Side-chain swaps in a nanobody against a PqqD family protein

The target was a PqqD family protein from an unclassified member of the Sorangiineae, and the sequence used may represent a single domain.

Target sequence: MGIDADGRVLIAQNVHVREFDGELVILDLAKGDYFGINEIGARLWRGLEMGKSCAELARDLATEYDADPGLLLADLVALTDDFIAKGLVVPRASTG

The site combined strand residues (V25 and D33 to I37), the loop residue N38, and helical residues including I40, D75, A78, L79, D82, F83 and K86. The binder was a 120-residue nanobody, numbered sequentially rather than by an antibody scheme.

Starting nanobody: DVQLVESGGGLVQAGGSLGLSCAASGTLDNIDSVGWYRQAPGKQREMVATSASDGTINYADSAKGRFTISRDNAKNTVYLQMNSLKPEDTAVYYCNYVIRLRKSLFRLYWGQGTQVTVSS

Structure prediction before any mutation:
Amino acid sequence: MGIDADGRVLIAQNVHVREFDGELVILDLAKGDYFGINEIGARLWRGLEMGKSCAELARDLATEYDADPGLLLADLVALTDDFIAKGLVVPRASTG
Amino acid sequence: DVQLVESGGGLVQAGGSLGLSCAASGTLDNIDSVGWYRQAPGKQREMVATSASDGTINYADSAKGRFTISRDNAKNTVYLQMNSLKPEDTAVYYCNYVIRLRKSLFRLYWGQGTQVTVSS
Repeated sequence: MGIDADGRVLIAQNVHVREFDGELVILDLAKGDYFGINEIGARLWRGLEMGKSCAELARDLATEYDADPGLLLADLVALTDDFIAKGLVVPRASTG
Repeated sequence: DVQLVESGGGLVQAGGSLGLSCAASGTLDNIDSVGWYRQAPGKQREMVATSASDGTINYADSAKGRFTISRDNAKNTVYLQMNSLKPEDTAVYYCNYVIRLRKSLFRLYWGQGTQVTVSS
């Protein structure tokens, strides 16, 4: 179904990213598609890029923004699922 | 899929006017913003004017007072009226549509561009 809150992802190899004022522009070189991610989404993207899970990021960001961590986690998982559906990131397989 | 086609470019003398249009094909849902950008030879692409779905309009300093962005939702078309044109306005002009896919994720579409040349 969707990515687990503790699940991790890898950035797809075909993807290039540029940052502008805390927002990201993502170019999918294989398809020639352009995507934009606002500042909050960019924090998720950078965290995923560093190997963090949505659960870890939700805790970090909830403290920083004094926000409800449960609601934030749900939003981060949903956005990560969108990245997966668009082929921008791929779920990292379990070690086995 | 969305295709954007700019038109209205051409050669005009300094002080003159041009109206650009950008027709979008297909069904466009969840438009977050539309805009015009330009790129002169050897320069980076720069914003000229944007019109957000919340009603916010922004102009580059170089365009304020001379250019007007508008749109016709019935025709899925965005316009840039350019008055008091100067040689430094010479560039390829691109329209841009930003489509919201989710709260934090957007899809960006660009046209192929239309040349505007302003002679002195």

The nanobody met the target through residues 101 to 108 of its third hypervariable loop, CDR3, while framework W110 rested against target Y34. Binder F106 and L108 formed backbone hydrogen bonds with target G36 and Y34, much as neighbouring strands do in a sheet, and binder K103 made a salt bridge with target D75.

All structures and binding outcomes here were computed, and none was checked by experiment. Each variant carried swaps in the nanobody and was compared with the parent, meaning the best design up to that point.

Variant 1. S104T replaced a serine that hydrogen-bonded to target N38 through both backbone and side chain. The swap was predicted to destabilize the complex. Threonine kept the backbone bond and touched N38 but lost the other bond, and new contacts by binder R102 and L105 did not compensate. Its branched side chain may have positioned the hydroxyl poorly.

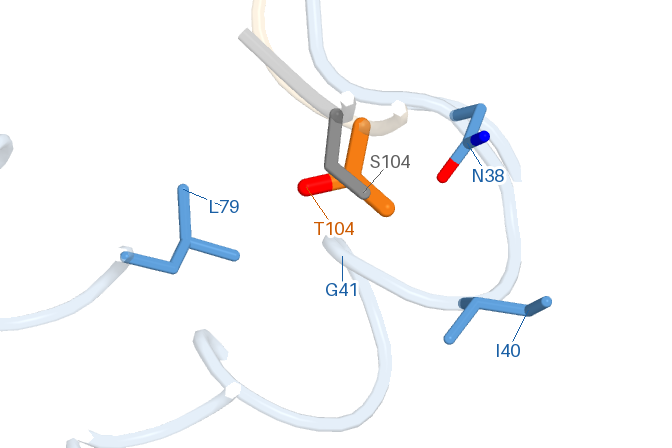
S104T beside target N38, I40 and L79, with the old side chain gray, the new one orange and target residues blue. Only one of the repeated predictions is pictured each time, with dashes for its possible hydrogen bonds; a bond that most other predictions lack is treated as absent in the text.

Variant 2. S104T + F106H combined that threonine with a change to the phenylalanine lying over target G36. The pair was expected to be a much weaker binder, and the model found no reliable pose. Since S104T alone had cost less, histidine probably added to the damage, perhaps by covering the glycine less well than a nonpolar ring.

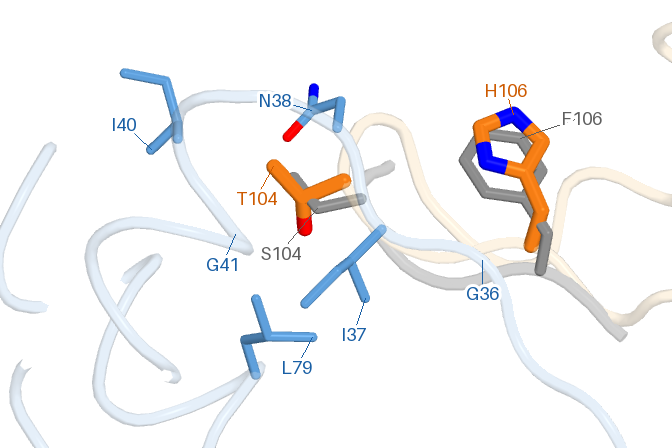
S104T + F106H near target G36, I37 and N38.

Variant 3. R107N + L108Y altered an arginine that lay against target F35 and formed a salt bridge with D33, and a leucine touching target Y34 and F35. By the model, this variant was far less likely to bind. Its placement was uncertain, and either the lost charge or tyrosine's bulk could have been responsible.

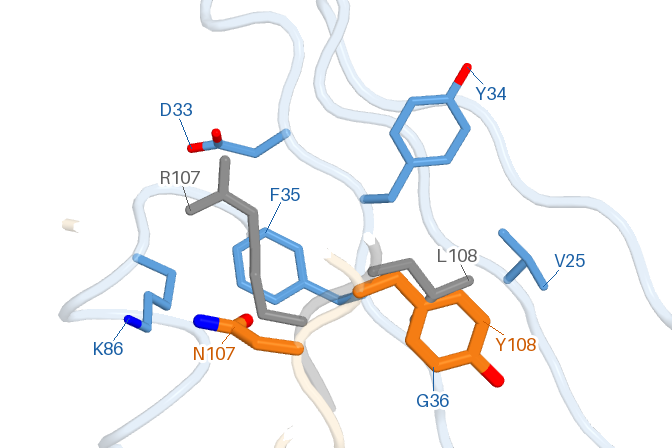
R107N + L108Y with target D33, Y34 and F35.

Variant 4. L105H + R107D changed two residues flanking target F35, including the partner of target D33. The combination was computed to be highly unfavorable, with no dependable bound structure. Aspartate may have repelled D33, and histidine may have been too polar for the leucine's place, but these effects were not separated.

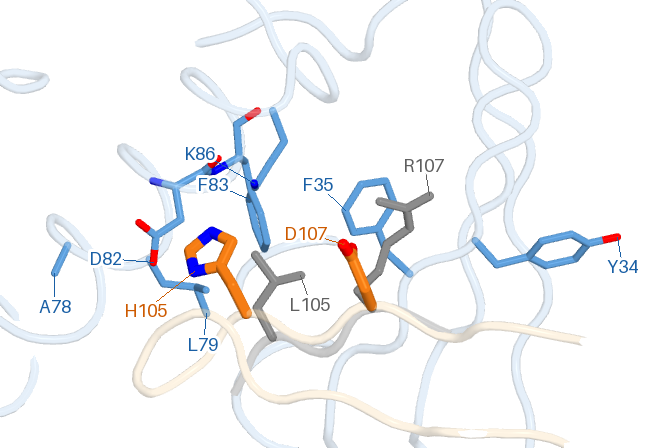
L105H + R107D laid onto the parent's pose, near target F35, L79 and D82.

Variant 5. L101P exchanged another leucine in contact with target F35. It underperformed badly in silico, and the binding arrangement could not be resolved. Proline both shortens the side chain and restricts the backbone, so it may have removed a contact, distorted CDR3, or both.

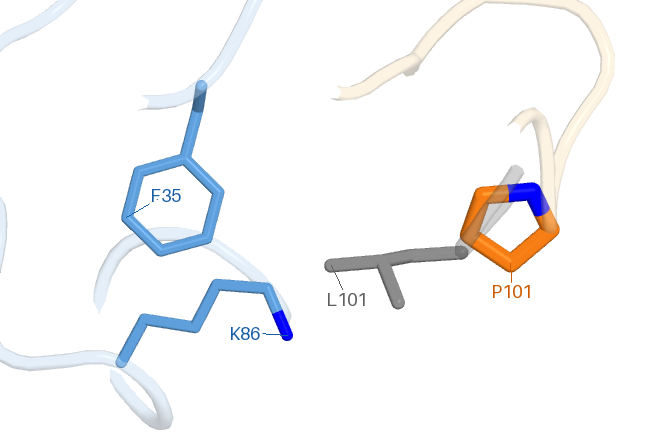
L101P near target F35 and K86.

Variant 6. L105S put a small polar residue in place of a leucine resting on target F35. This single swap was predicted to destabilize the complex severely, leaving no trustworthy pose. Position 105 appeared to need a substantial hydrophobic side chain.

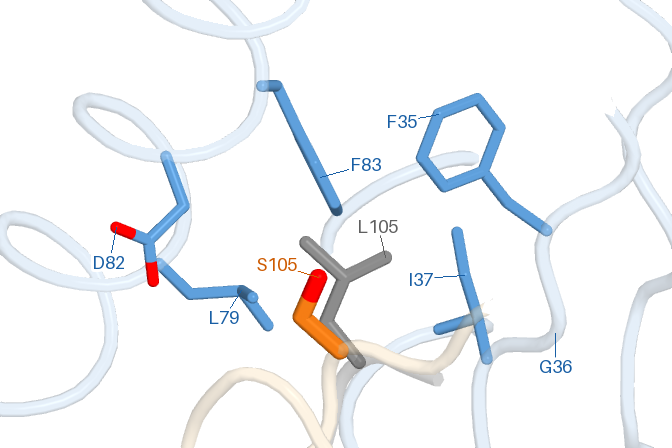
L105S laid onto the parent's pose, among target F35, I37, L79 and F83.

Variant 7. F106N + L108F changed the residues whose backbones paired with target G36 and Y34. The result was expected to be a far weaker binder, and the model could not place it with confidence. Asparagine offered little nonpolar surface and phenylalanine may have crowded the strand, though neither was tested alone.

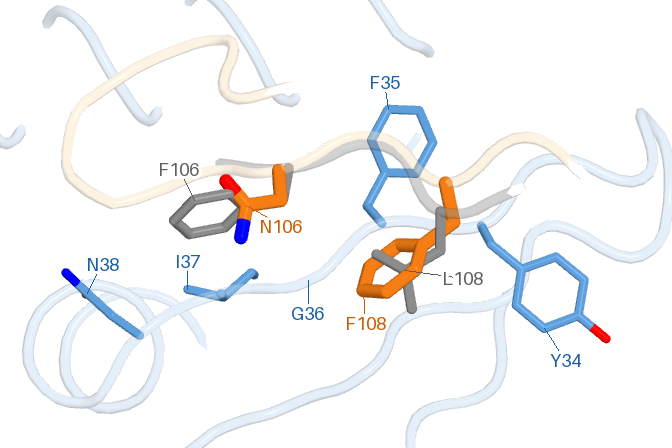
F106N + L108F along target Y34, F35 and G36.

Variant 8. R102K + R107K replaced the arginines that formed salt bridges with target D82 and D33, respectively. The pair outperformed the parent in silico and was carried forward. The lysines kept both bridges, and K107 still lay against target F35. The unchanged contacts did not explain the gain, nor could either swap claim it alone.

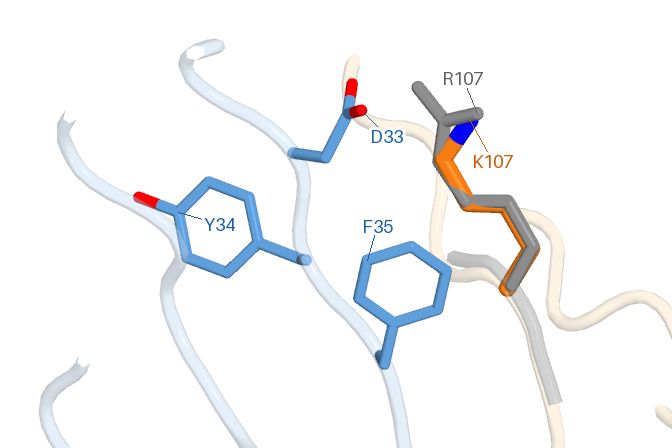
R107K with target D33, Y34 and F35.

Variant 9. K102Q removed the charge from the lysine paired with target D82. It was computed to be favorable and became the new parent. Glutamine hydrogen-bonded to D82 and leaned against target L79, suggesting that a neutral polar partner suited this helix better than a salt bridge did.

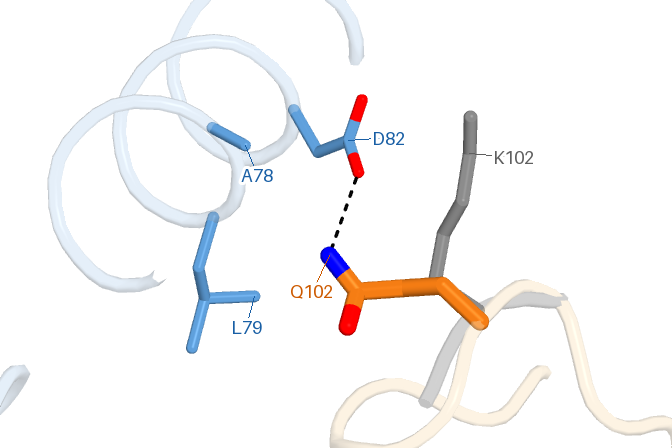
K102Q beside target A78, L79 and D82.

Variant 10. S104G stripped the side chain from a serine that bonded to target N38 and, in this parent, also touched L79. The model judged it much less likely to bind. Glycine retained only the backbone bond, and binder K103 lost its own bond to N38, although binder Q102 and L105 gained contacts on the helix. Lost anchoring and extra flexibility were plausible causes.

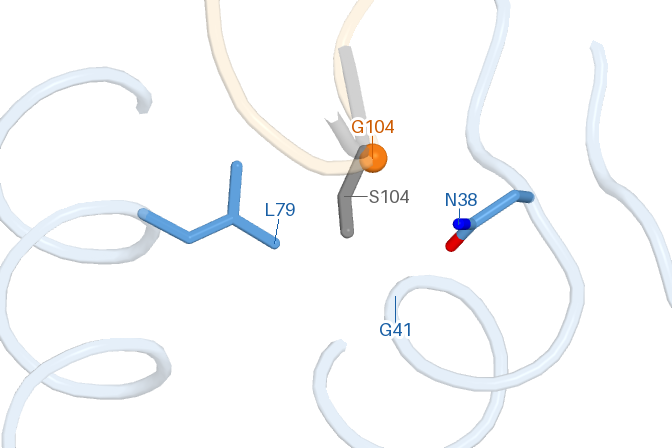
S104G near target N38, G41 and L79.

Variant 11. L101V + S104P shortened the leucine on target F35 and replaced the serine at target N38 and L79. Together they were predicted to be strongly destabilizing, and no credible pose emerged. Proline lacks both a hydroxyl and a backbone NH, which could have broken the link to N38, while valine's share remained unknown.

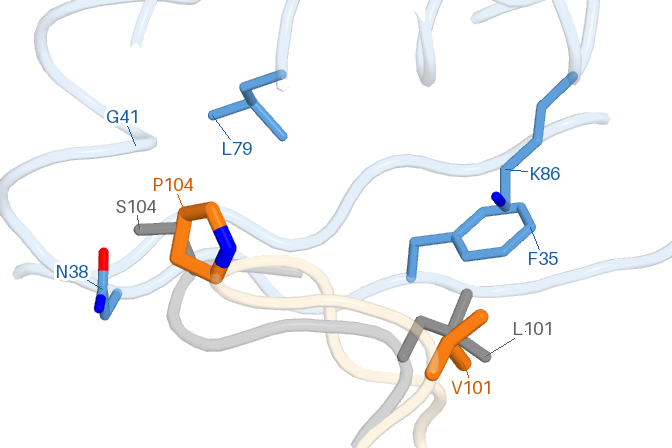
L101V + S104P with target F35, N38 and L79.

Variant 12. Q102S shortened the glutamine that touched target L79 and bonded to D82. It performed about as well as the parent in silico and was not adopted. Serine kept a hydrogen bond to D82, while the L79 contact and binder K103's bond to target N38 disappeared. A neutral partner for D82 seemed to matter more than side-chain length.

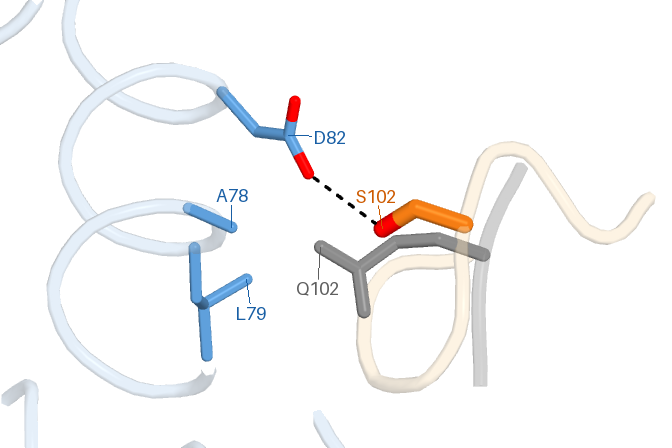
Q102S facing target A78, L79 and D82.

Variant 13. F106Q + L108K put polar side chains in place of those covering target G36, Y34 and F35. This variant was expected to bind much more weakly. The backbone bonds survived and K108 gained a salt bridge with target E23, but both positions lost their packing. The new charge pair apparently could not replace that hydrophobic cover.

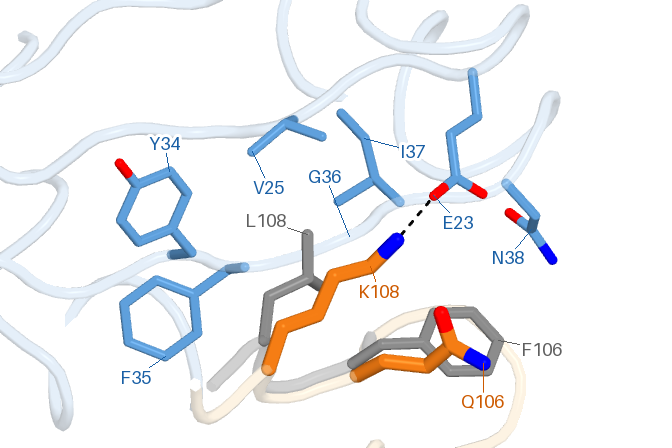
F106Q + L108K near target E23, Y34, F35 and G36.

Variant 14. L108S changed only the leucine against target Y34 and F35. It was computed to be very unfavorable. Serine preserved the backbone bond to Y34 but lost the packing against both aromatic residues, indicating that strand pairing needed support from a nonpolar side chain.

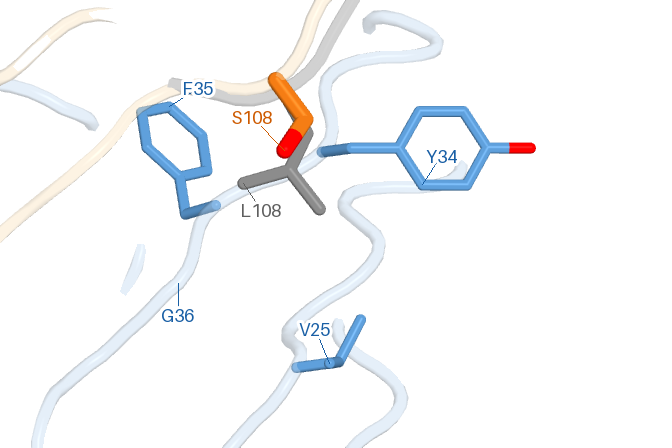
L108S beside target V25, Y34 and F35.

Variant 15. S104P + F106M replaced the serine bonded to target N38 and the ring over target G36. The variant fell far short of the parent in silico, with no convincing bound arrangement. Proline was again a suspect, so this said little about methionine itself.

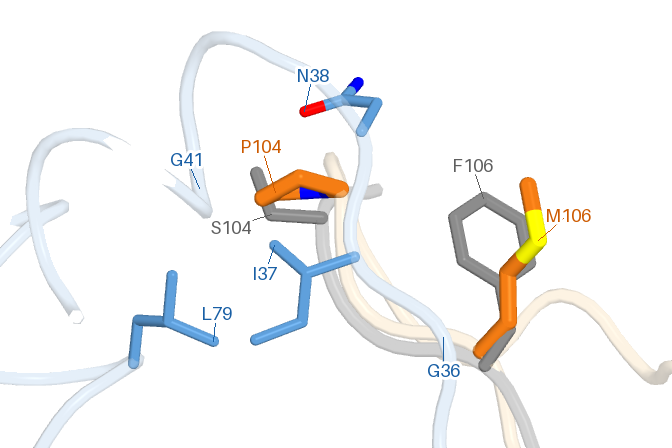
S104P + F106M with target G36, I37 and N38.

Variant 16. I31V + S104H changed a CDR1 isoleucine with no consistent target contact and the serine at target N38 and L79. The pair was predicted to stabilize the complex and became the parent. Histidine kept both kinds of hydrogen bond to N38 and nestled against target N38, I40 and L79, while V31 still made no lasting contact. A ring able to bond and pack was the likelier explanation, but an indirect effect of I31V could not be excluded.

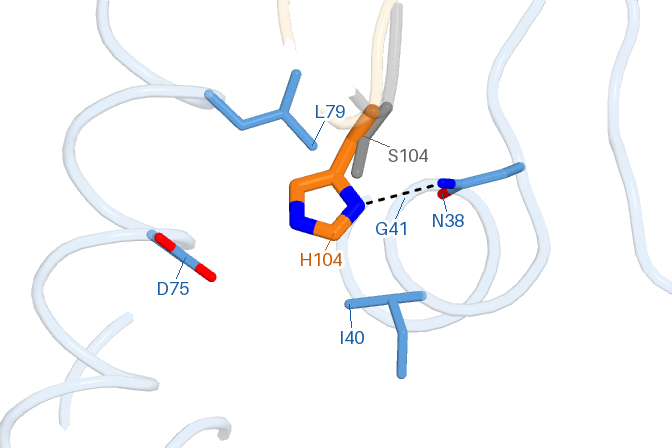
S104H among target N38, I40 and L79.

Variant 17. L105F + F106R replaced a leucine now touching target F35, I37 and L79, and the phenylalanine over target G36. By the model it was less likely to bind, so the parent stayed. F105 additionally reached target D82, F83, K86 and L88, while R106 kept its backbone bond and formed a salt bridge with target E23 but no longer covered G36. That loss may have outweighed the gains, or F105 may have been crowded.

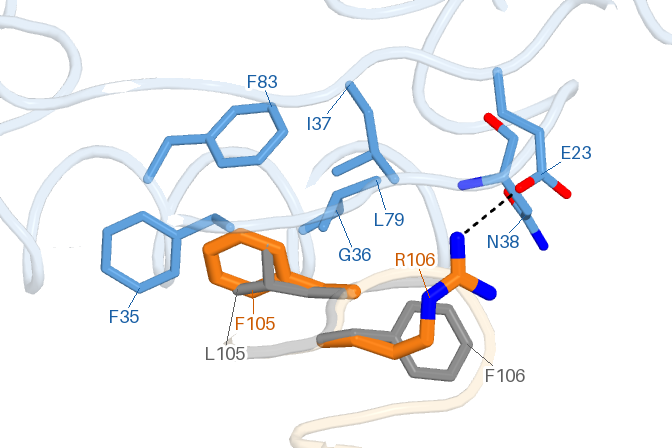
L105F + F106R near target E23, F35, G36, L79 and F83.

The best design overall was variant 16, carrying I31V + R102Q + S104H + R107K relative to the start. It had a confidently modelled interface and was expected to be a much stronger binder than the starting nanobody.

Final nanobody: DVQLVESGGGLVQAGGSLGLSCAASGTLDNVDSVGWYRQAPGKQREMVATSASDGTINYADSAKGRFTISRDNAKNTVYLQMNSLKPEDTAVYYCNYVIRLQKHLFKLYWGQGTQVTVSS

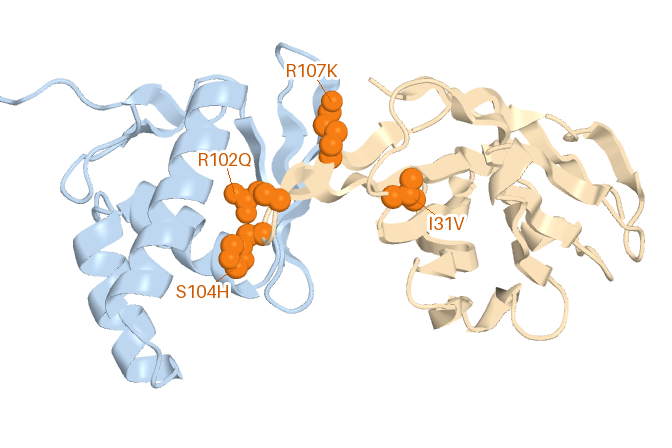
The whole final complex, with the target pale blue, the binder pale orange and side chains that differ from the start as orange spheres.

The predictions favored a CDR3 that paired its backbone with target Y34, G36 and N38 and covered the neighbouring surface with hydrophobic side chains. Binder L101, L105 and L108 gathered around target F35, and single swaps at each were very costly. Phenylalanine appeared preferable over target G36, although position 106 was never changed alone.

Around this core, the model favored a neutral hydrogen-bonding residue at binder position 102 for target D82, and a residue at 104 that could bond to target N38, with histidine also reaching I40 and L79. The best design kept positive charges at 103 and 107, opposite target D75 and D33. The predictions argued against proline at 101 or 104, glycine or threonine at 104, small polar residues at 105 or 108, and trading hydrophobic cover for a salt bridge to target E23.